Student: The target is the putative lipoprotein LppO from Mycobacterium tuberculosis: CSAHSGPGSPPSAPSAPAAATVMVEGHTHTISGVVECRTSPAVRTATPSESGTQTTRVNAHDDSASVTLSLSDSTPPDVNGFGISLKIGSVDYQMPYQPVQSPTQVEATRQGKSYTLTGTGHAVIPGQTGMRELPFGVHVTCP

The starting antibody Fv, numbered sequentially along each chain, is: VH: QVQLVQSGAEVKKPGASVKVSCKAFGYTFTDYVIHWVRQAPGQGLEWVGWIYPKNGKTNYAQKFQGRVTMTRDTSISTAYMELSRLRSDDTAVYYCARDNRYFGYLGIWGQGTMVTVSS VL: DIQMTQSPSSVSASVGDRVTIACRASESISFFLNWYQQRPGKAPQLLIYAAKTLASGVPSRFSGSGSGTDFTLTINSLQPEDFATYYCQQYFFGLWTFGGGTKLEIK

This is the structural model for those sequences.
Amino acid sequence: CSAHSGPGSPPSAPSAPAAATVMVEGHTHTISGVVECRTSPAVRTATPSESGTQTTRVNAHDDSASVTLSLSDSTPPDVNGFGISLKIGSVDYQMPYQPVQSPTQVEATRQGKSYTLTGTGHAVIPGQTGMRELPFGVHVTCP
Amino acid sequence: QVQLVQSGAEVKKPGASVKVSCKAFGYTFTDYVIHWVRQAPGQGLEWVGWIYPKNGKTNYAQKFQGRVTMTRDTSISTAYMELSRLRSDDTAVYYCARDNRYFGYLGIWGQGTMVTVSS
Amino acid sequence: DIQMTQSPSSVSASVGDRVTIACRASESISFFLNWYQQRPGKAPQLLIYAAKTLASGVPSRFSGSGSGTDFTLTINSLQPEDFATYYCQQYFFGLWTFGGGTKLEIK
């Protein structure tokens, strides 16, 4: 606690800078592009239906990766859906998620303006047959 | 072997209701979302909504809120779409289609049901 | 809601031509874009899912590209059986919608 408070008002911790990091199958990439976060009222009639009172949509991308998220204001956040692309050498993973009929579980947490998503998802590689269930992670800090 | 078979054509007057059925064969009916998509003569595809047979949850396009009801009977692997207060511009072929669980595509389509609304 | 704008609305082409059909989303949909072919009097059939992945049994003359908001379907070496209407469809972020369609007519 603040038994050792300094003079004047207590300092506020600075906000973390906006950033987005994606991992698929242990390969991690920090996206160099702008992180866009937009919050709007939740739409119950949307597809997928949005829970809570507000929805935050996150978009970030660069030449190697993209992340698109739809997250509720619940605690913990509900994940309404996401899409992850990640290029690792010549391999281009594409992993979607929507919770309505997916048998997998995705965990999300929020701390301040940061969201962390973890779990497994089903991915394809364009030009290859079949899907693979792969571990993934996303950490994003909104502006 | 996987297929969706729909009920036959319907002719209705404005103000009436229609209920179209979609029977599933060759797969576990409760594991996949069923979509309804319509197509007016000479026009494009229009999404109406979906139902998840496992729990009966539905989601409808805003245009159809308050007029469409989607239900299912898991004992006979059949989904239903009921559209009420019919108008002449509801004349269309109505398709049911099965969602892919992961990639949101409609890979299995019913044969379509023509619903004609005329005075 | 996410709006899908498909262009052109129709195109005339000859057998053997390369045809490109565009689909634009009103906001980013990542790779959540599928393509369908509908022949006259038939239900639609899936051609491409996840923007770029060919569905089983689809000839290699079909290809998809794009991500985010701008997507294309390309048919190389057009065949007579490719006479049909083509639809894009998105399924993410609160909207399940089809594009308006592109009718491909063989000269």
């Amino acid at each position: 606690c603040s038994a050792h408070s300094g003079p004047g008002s207590p300092p506020s911790a600075p906000s973390a800078p906006a950033a987005a990091t994606v991992m698929v199958e242990g390969h991690t990439h920090t996206i160099s592009g702008v992180v866009e976060c937009r919050t709007s009222p939740a739409v119950r009639t949307a597809t997928p239906s949005e829970s809570g009172t507000q929805t935050t949509r996150v978009n970030a991308h660069d030449d190697s990766a993209s992340v698109t998220l739809s997250l509720s204001d619940s605690t913990p956040p509900d994940v309404n859906g996401f899409g992850i692309s990640l290029k690792i050498g010549s391999v281009d993973y594409q992993m979607p998620y929507q919770p309505v009929q997916s048998p997998t579980q995705v965990e999300a947490t929020r701390q301040g303006k940061s969201y962390t998503l973890t779990g497994t998802g089903h991915a394809v590689i364009p030009g290859q047959t079949g899907m693979r269930e792969l571990p993934f992670g996303v950490h994003v800090t909104c502006p | 072997q996987v297929q969706l078979v729909q009920s036959g054509a319907e002719v209705k007057k404005p103000g009436a209701s229609v209920k179209v059925s979609c029977k599933a064969f060759g797969y576990t009916f409760t594991d996949y979302v069923i979509h309804w998509v319509r197509q007016a003569p000479g026009q494009g595809l229009e999404w109406v909504g979906w139902i998840y047979p496992k729990n009966g949850k539905t989601n409808y396009a805003q245009k159809f809120q308050g007029r469409v009801t989607m239900t299912r009977d898991t004992s006979i692997s059949t989904a239903y779409m009921e559209l009420s207060r019919l108008r002449s511009d509801d004349t269309a072929v109505y398709y049911c289609a099965r969602d892919n669980r992961y990639f949101g595509y409609l890979g299995i389509w019913g044969q379509g049901t023509m619903v004609t609304v005329s005075s | 809601d996410i709006q899908m704008t498909q262009s052109p609305s129709s195109v005339s082409a000859s057998v053997g031509d390369r045809v490109t059909i565009a689909c634009r989303a009103s906001e980013s949909i990542s790779f959540f874009l599928n393509w369908y072919q509908q022949r006259p009097g038939k239900a639609p059939q899936l051609l491409i899912y996840a923007a770029k992945t060919l569905a089983s049994g689809v000839p290699s003359r079909f290809s998809g590209s794009g991500s985010g908001t701008d997507f294309t379907l390309t048919i190389n070496s057009l065949q007579p059986e490719d006479f049909a209407t083509y639809y894009c469809q998105q399924y993410f972020f609160g909207l399940w919608t089809f594009g308006g369609g592109t009718k491909l007519e063989i000269k």

Tutor: All structures and binding effects here are model predictions, so experiments might show something different.

Student: The first design has VH Asp99Asn, VL Thr53Ala and VL Gly94Leu. The aspartate hydrogen-bonds to target Gln101, the threonine grazes target Val124 and Pro126, and the glycine shares a backbone hydrogen bond with target Thr47. What happens?

Tutor: Computed binding probably goes down, so the start remains our baseline. The leucine keeps the backbone bond and the alanine meets target Pro126, but VH Asn99 loses its bond to target Gln101, whose amide may prefer a charged acceptor.

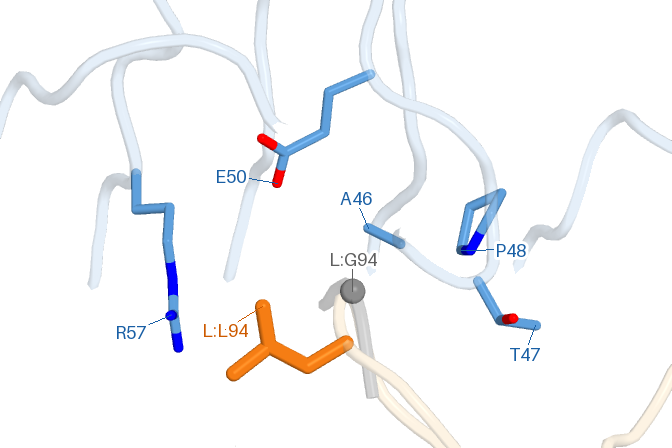
VL Gly94Leu near target Thr47, with the old side chain gray, the new one orange and target residues blue. Throughout, dashed lines are the polar contacts of just the one model drawn; the description keeps to bonds found in a majority of the models.

Student: What about VL Phe32Ala, Phe92Leu and Leu95Ser? The first ring covers target Phe82, Gly83 and Pro96, the second meets target Thr68, and the leucine has no lasting contact.

Tutor: Together they are predicted to be harmless, and the baseline stays. VL Ala32 loses contact, while VL Leu92 adds a backbone hydrogen bond to target Gln98, possibly compensating.

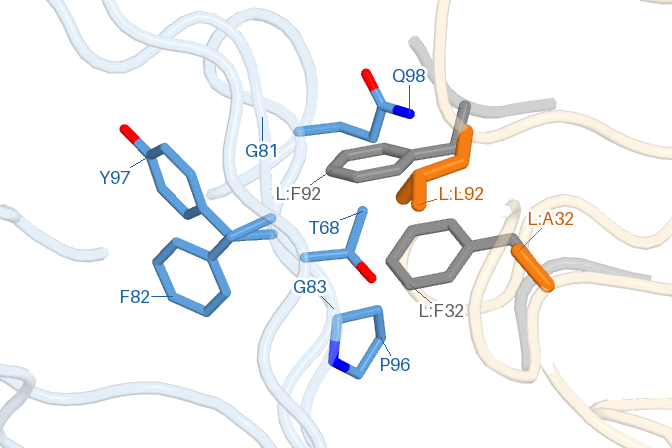
VL Phe92Leu and Phe32Ala near target Thr68, Phe82 and Pro96.

Student: Suppose VL Phe32Ala comes with VH Val33Ala and Phe103Leu? The valine touches target Gln101, and VH Phe103 lies against target Pro96, Ala123, Val124 and Met131.

Tutor: That is predicted to bind far worse. VH Leu103 reaches only target Pro96 and Val124, and VL Ala32 reaches nothing. Removing both rings probably leaves this nonpolar patch poorly covered.

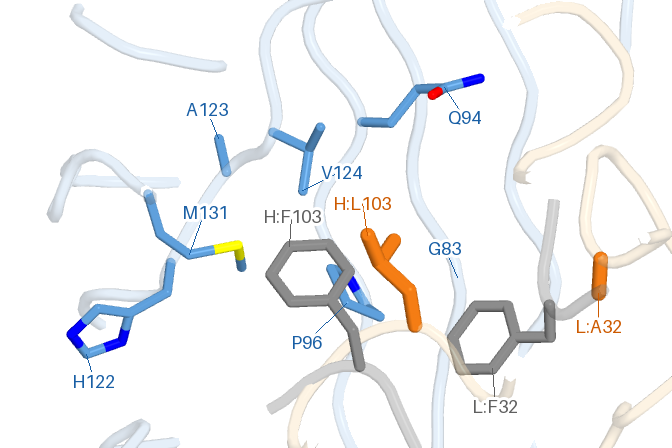
VH Phe103Leu and VL Phe32Ala near target Pro96, Val124 and Met131.

Student: And VL Phe32Ala and Phe92Leu with VH Tyr32His, where the tyrosine skims target Gln101?

Tutor: Computed binding holds about level, leaving the baseline unchanged. VH His32 and VL Ala32 lose contact, but VL Leu92 touches target Thr68 and Phe82, perhaps replacing some lost packing.

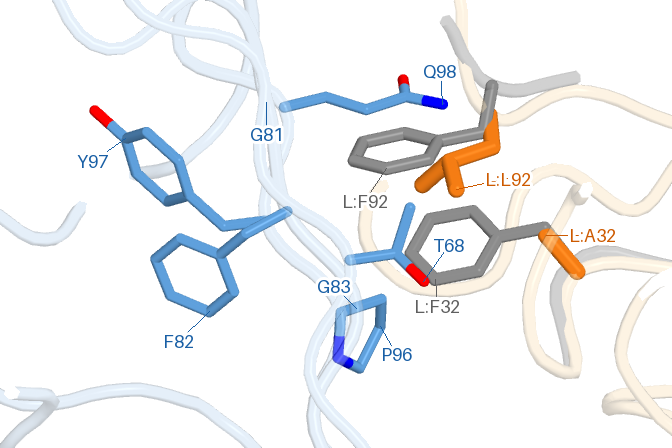
VL Phe92Leu and Phe32Ala beside target Thr68, Phe82 and Gly83.

Student: What if VL Phe32Leu replaces that ring, alongside VH Asn100His, where the asparagine brushes target Met131?

Tutor: Computed binding goes up, making this the baseline. VH His100 rests against target Met131, while VL Leu32 lightly touches the ring's former partners. Better packing or a less crowded fit could be responsible.

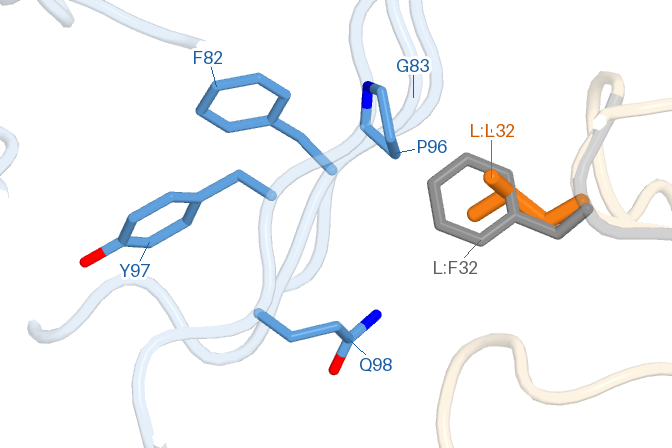
VL Phe32Leu near target Phe82, Gly83 and Pro96.

Student: From there, how do VH Tyr32His and Val33Ala, both beside target Gln101, fare with VL Leu32Ala, beside target Pro96?

Tutor: The combination is predicted to be harmful. Both VH positions keep their contacts, whereas VL Ala32 falls short of the target, which may contribute.

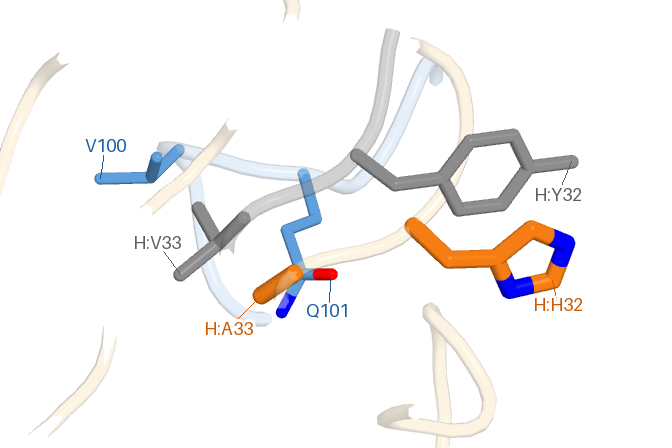
VH Val33Ala and Tyr32His near target Val100 and Gln101.

Student: Next come VL Leu32Trp, at that same light contact, and VH Asn59Asp. The asparagine hydrogen-bonds to the backbone of target Thr45 and Ala46.

Tutor: Computed binding goes down sharply, and no reliable bound arrangement emerges, so contacts cannot explain it. Aspartate lacks asparagine's hydrogen-bond donor and tryptophan is bulky, and either might matter.

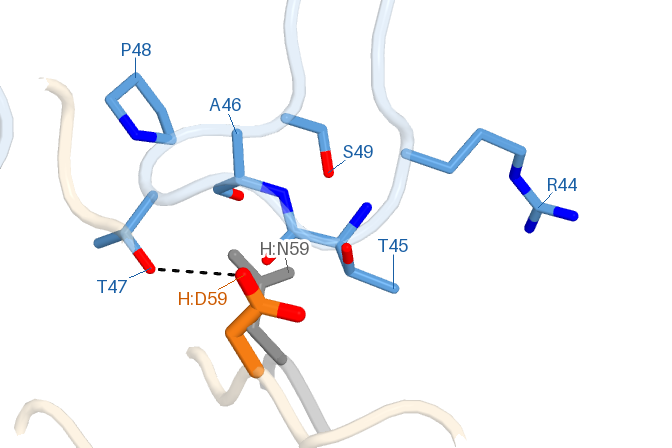
VH Asn59Asp near target Thr45, Ala46 and Thr47.

Student: How about VH Asp31Gln, VH Val33Tyr and VL Leu95Tyr? The aspartate grazes target Gln101, the valine packs and bonds there, and the leucine now meets target Thr45.

Tutor: They are predicted to be harmless, and the baseline stands. VH Tyr33 bonds to target Val100's backbone and VL Tyr95 touches target Thr47, but VH Gln31 loses contact and VH Trp50 leaves that threonine. The changes may cancel.

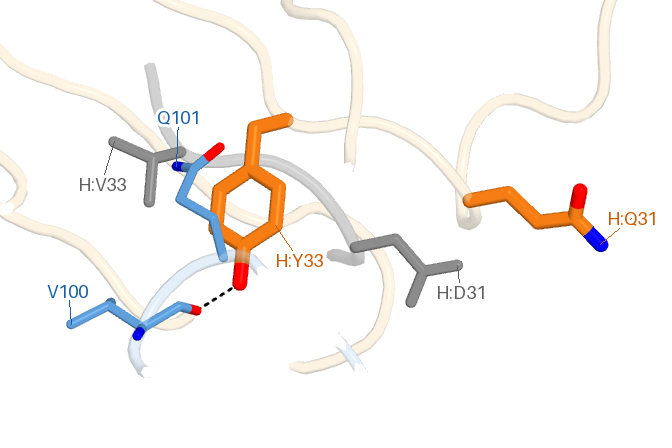
VH Val33Tyr and Asp31Gln near target Val100 and Gln101.

Student: What of VH Tyr32His, Arg101Pro and Gly104Tyr? The tyrosine skims target Gln101, the arginine bonds to that residue's backbone and touches target Pro103, and the glycine has no regular partner.

Tutor: This is predicted to bind slightly better and becomes the baseline. VH Tyr104 lies along target Pro96, Tyr97 and Gln98, bonding to the glutamine's backbone. That may outweigh the bond VH Pro101 gives up, while VH His32 stays peripheral.

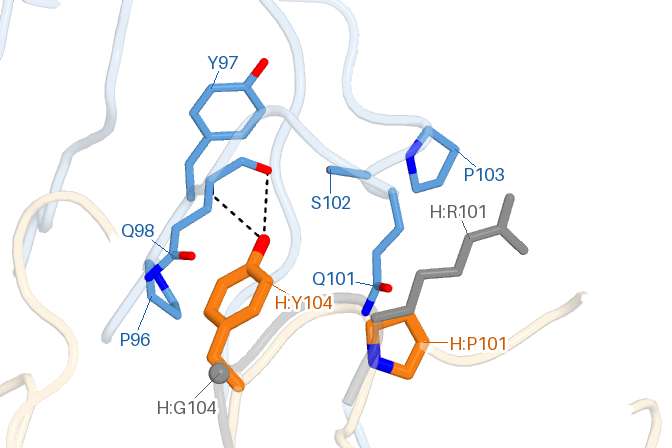
VH Gly104Tyr and Arg101Pro near target Pro96, Gln98 and Gln101.

Student: And VL Leu32Ser alone? The leucine now rests against target Gly83 and Pro96.

Tutor: Computed binding goes down. Serine loses both contacts, suggesting that nonpolar bulk is useful here.

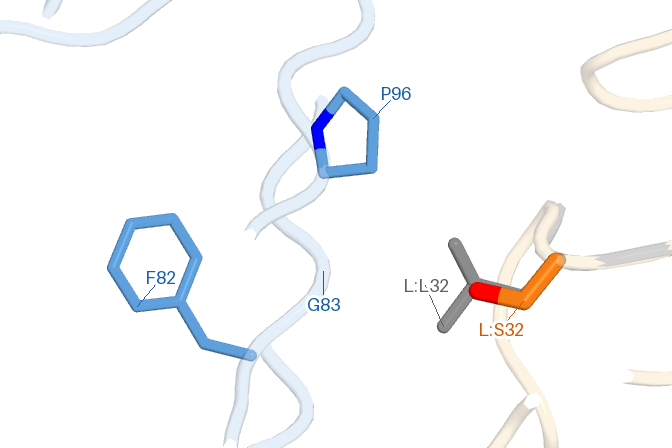
VL Leu32Ser near target Phe82, Gly83 and Pro96.

Student: What about VL Gly94Phe and Leu95Gln? The glycine brushes target Gln98, and the leucine is currently disengaged.

Tutor: Computed binding hardly moves, so neither is kept. VL Phe94 reaches target Val43, Ala46, Glu50 and Arg57, and VL Gln95 bonds to target Thr45. Extra contacts need not improve a prediction.

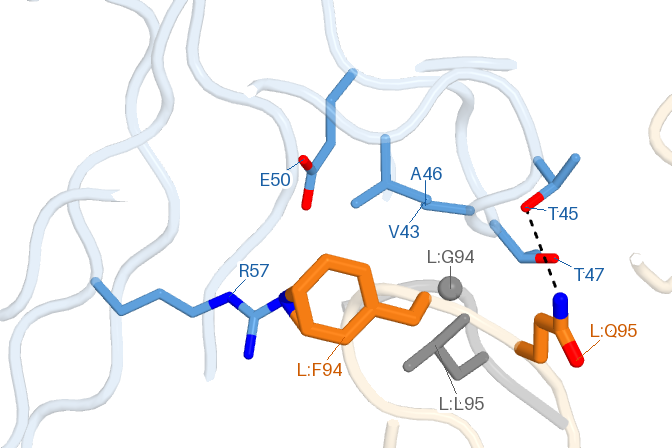
VL Gly94Phe and Leu95Gln near target Thr45, Ala46 and Arg57, with the old binder overlaid on the new pose.

Student: VL Ser30 hydrogen-bonds to target Ser66. What does VL Ser30Asn do?

Tutor: It is predicted to be helpful and joins the baseline. Asparagine keeps that bond and adds others to target Thr68 and the backbone of target Gly83. Its longer side chain, both donor and acceptor, seems suited to bridging these strands.

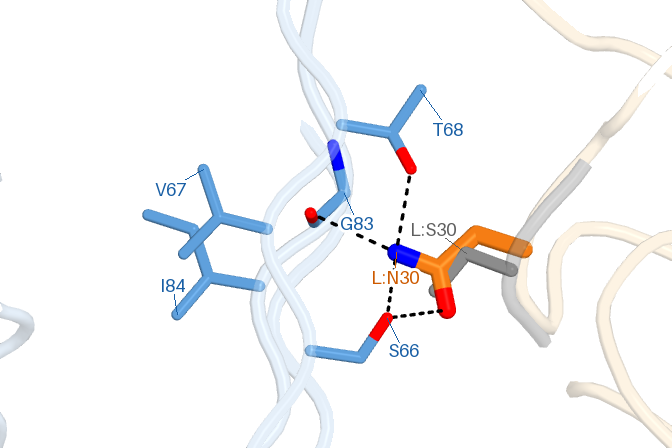
VL Ser30Asn near target Ser66, Thr68 and Gly83.

Student: Then VH Tyr102His with VL Leu32His? The tyrosine touches target Pro103, His122 and Met131, and the leucine touches target Pro96.

Tutor: Computed binding probably goes down. Both histidines keep those contacts, and VH His102 even bonds to target His122. Their polarity may suit these surfaces less, and VL Lys52 loses its salt bridge to target Asp92.

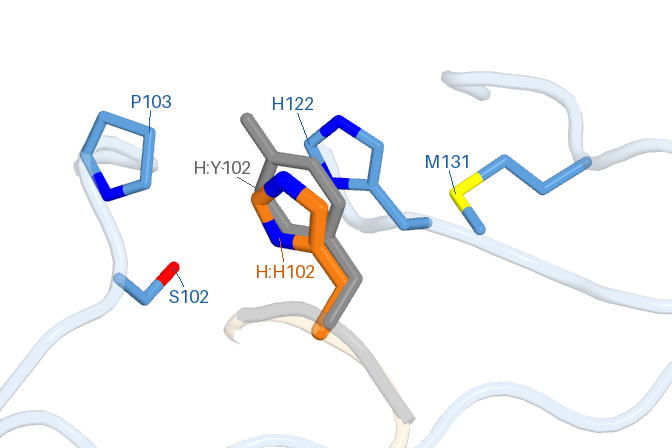
VH Tyr102His near target Pro103, His122 and Met131.

Student: Consider VL Asn30Gln, Thr53Val and Leu95Ser. The asparagine bridges those strands, the threonine meets target Val124, and the leucine remains free.

Tutor: The design is predicted to bind worse. VL Gln30 bonds to target Ser66 and Gly83 but misses target Thr68, so it may be too long. However, VL Val53 also shifts to target Pro126 and VL Ser95 gains a backbone bond to target Thr47, leaving the cause uncertain.

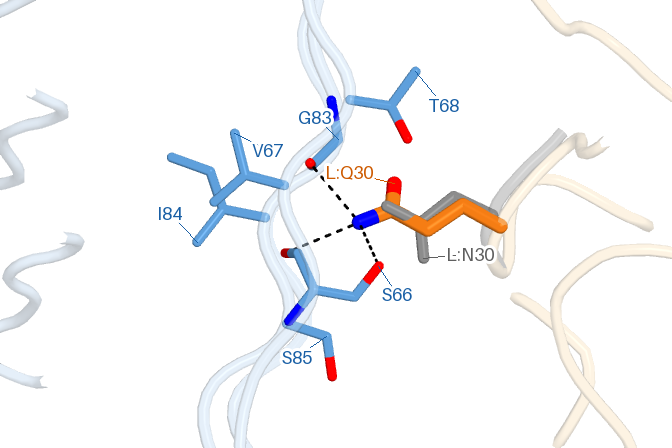
VL Asn30Gln near target Ser66, Thr68 and Gly83.

Student: What does VH Val33Ala do alone, given the valine's contact with target Gln101?

Tutor: It is predicted to be harmless, though it is not kept. Alanine still touches that glutamine, so valine's branches seem dispensable.

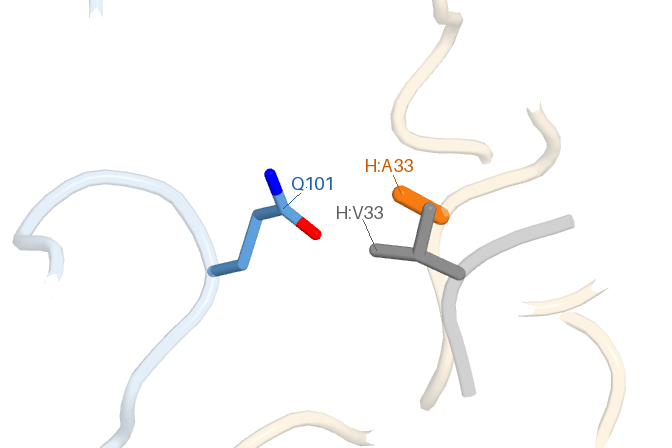
VH Val33Ala beside target Gln101.

Student: How about VH Tyr104Gln with VL Phe31Thr and Gly94Ile? The tyrosine spans target Pro96 to Gln98, the phenylalanine covers target Gly83 to Ser85 and Gln94 to Pro96, and the glycine grazes target Thr47 and Gln98.

Tutor: Computed binding goes down steeply. VH Gln104 retains only target Gln98, and VL Thr31 only target Gln94, while VL Ile94 meets target Ala46 and Glu50. Losing broad aromatic coverage is the likely cost, though neither ring is isolated.

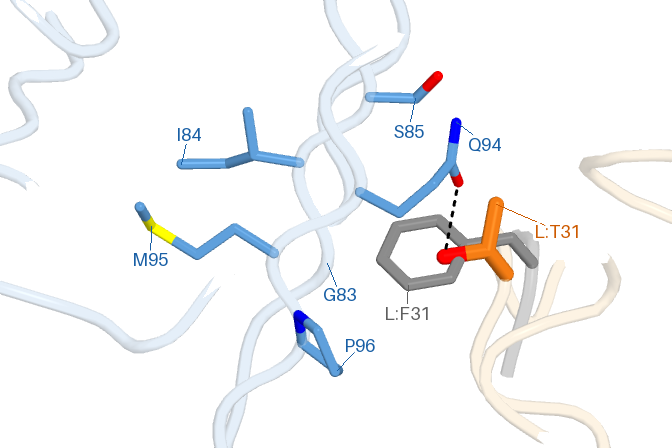
VL Phe31Thr near target Ile84, Gln94 and Pro96.

Student: And VH Tyr104Ser, replacing that same tyrosine, with VL Tyr49Pro, where a framework ring touches target Val124?

Tutor: The pair is predicted to be harmful. VH Ser104 bonds to target Gln98 without the ring's packing, and VL Pro49 loses contact. Reduced coverage could explain it, as could proline straining the framework.

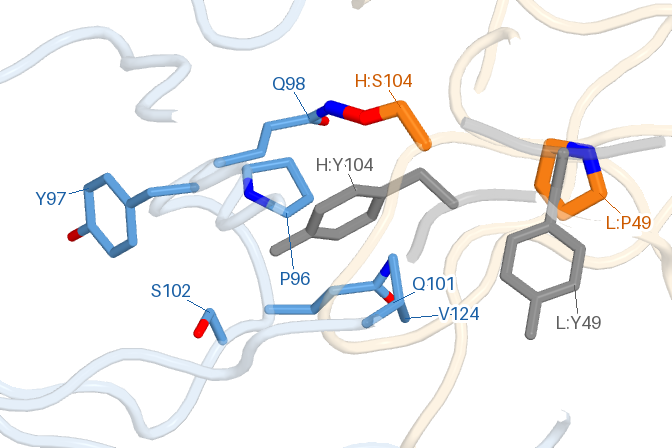
VH Tyr104Ser and VL Tyr49Pro near target Pro96, Gln98 and Val124.

Student: What about VH Val33Ala and His100Asn, at the contacts with target Gln101 and Met131 respectively?

Tutor: Computed binding is about the same, and the baseline stays. The alanine's contact fades and the asparagine's disappears. This hints that VL Phe32Leu mattered more than VH Asn100His earlier, although the surrounding sequence has changed.

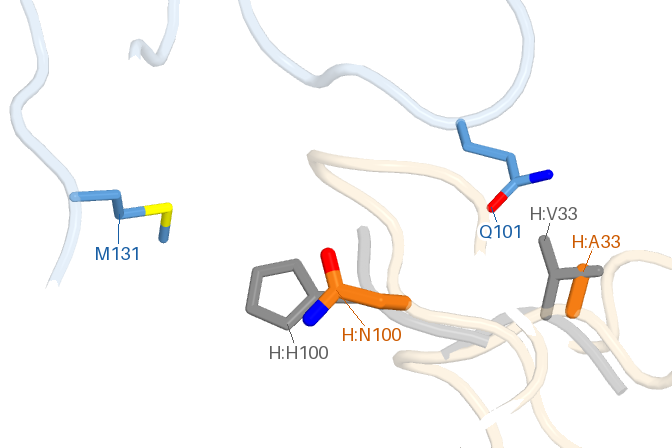
VH Val33Ala and His100Asn near target Gln101 and Met131.

Student: And VH Phe103Met with VL Glu27Ile and Thr53Phe? The old ring contacts target Pro96, His122 to Val124 and Met131, the glutamate pairs with target Arg57, and the threonine meets target Val124.

Tutor: They are predicted to bind worse. Methionine keeps the ring's partners and VL Phe53 gains contacts around target Val124, but VL Ile27 loses the salt bridge. That loss, or methionine's flexibility, may be responsible.

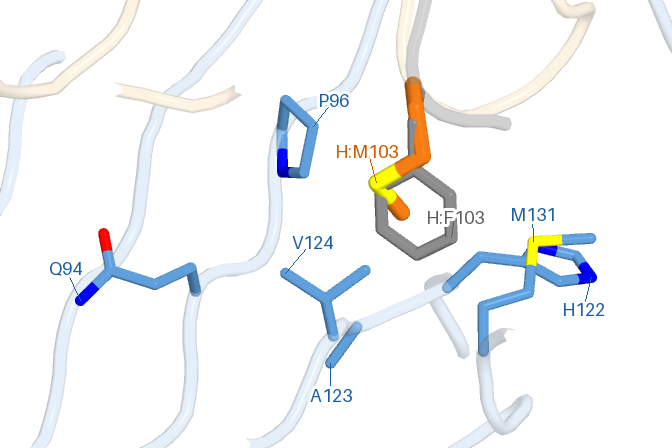
VH Phe103Met near target Pro96, His122, Val124 and Met131.

Student: Which design comes out best overall?

Tutor: It carries VH Tyr32His, Asn100His, Arg101Pro and Gly104Tyr with VL Ser30Asn and Phe32Leu. It is predicted to bind far better than the start, through a confidently modelled interface: VH: QVQLVQSGAEVKKPGASVKVSCKAFGYTFTDHVIHWVRQAPGQGLEWVGWIYPKNGKTNYAQKFQGRVTMTRDTSISTAYMELSRLRSDDTAVYYCARDHPYFYYLGIWGQGTMVTVSS VL: DIQMTQSPSSVSASVGDRVTIACRASESINFLLNWYQQRPGKAPQLLIYAAKTLASGVPSRFSGSGSGTDFTLTINSLQPEDFATYYCQQYFFGLWTFGGGTKLEIK

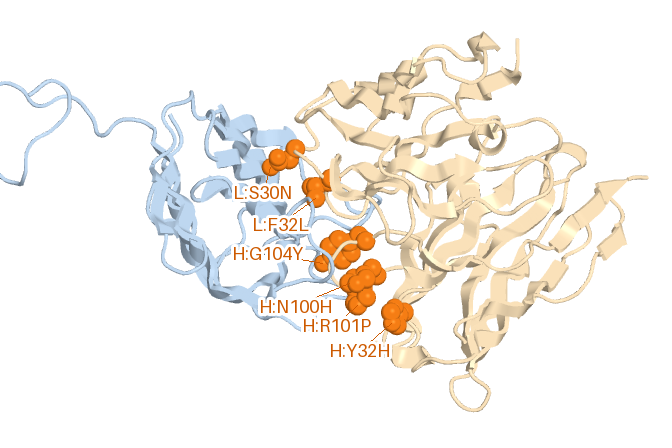
The final complex, with the target pale blue, the binder pale orange and side chains that differ from the start as orange spheres.

Student: So what does LppO want from a binder?

Tutor: The predictions favor aromatic coverage of the strands around target Pro96, supplied by VH Phe103, VH Tyr104 and VL Phe31, although those positions only change alongside others. Single mutations give clearer support for asparagine at VL 30, bridging target Ser66, Thr68 and Gly83, and for a medium nonpolar side chain such as leucine over serine at VL 32.

Around that core, the predictions tentatively favor keeping polar partners: VH Asp99 for target Gln101, VH Asn59 for the target loop around Thr47, and VL Glu27 for target Arg57. VH 33 and 100 and VL 94 and 95 appear more tolerant. The predictions argue against shrinking the central rings, putting a polar side chain at VL 32, or combining tryptophan there with aspartate at VH 59.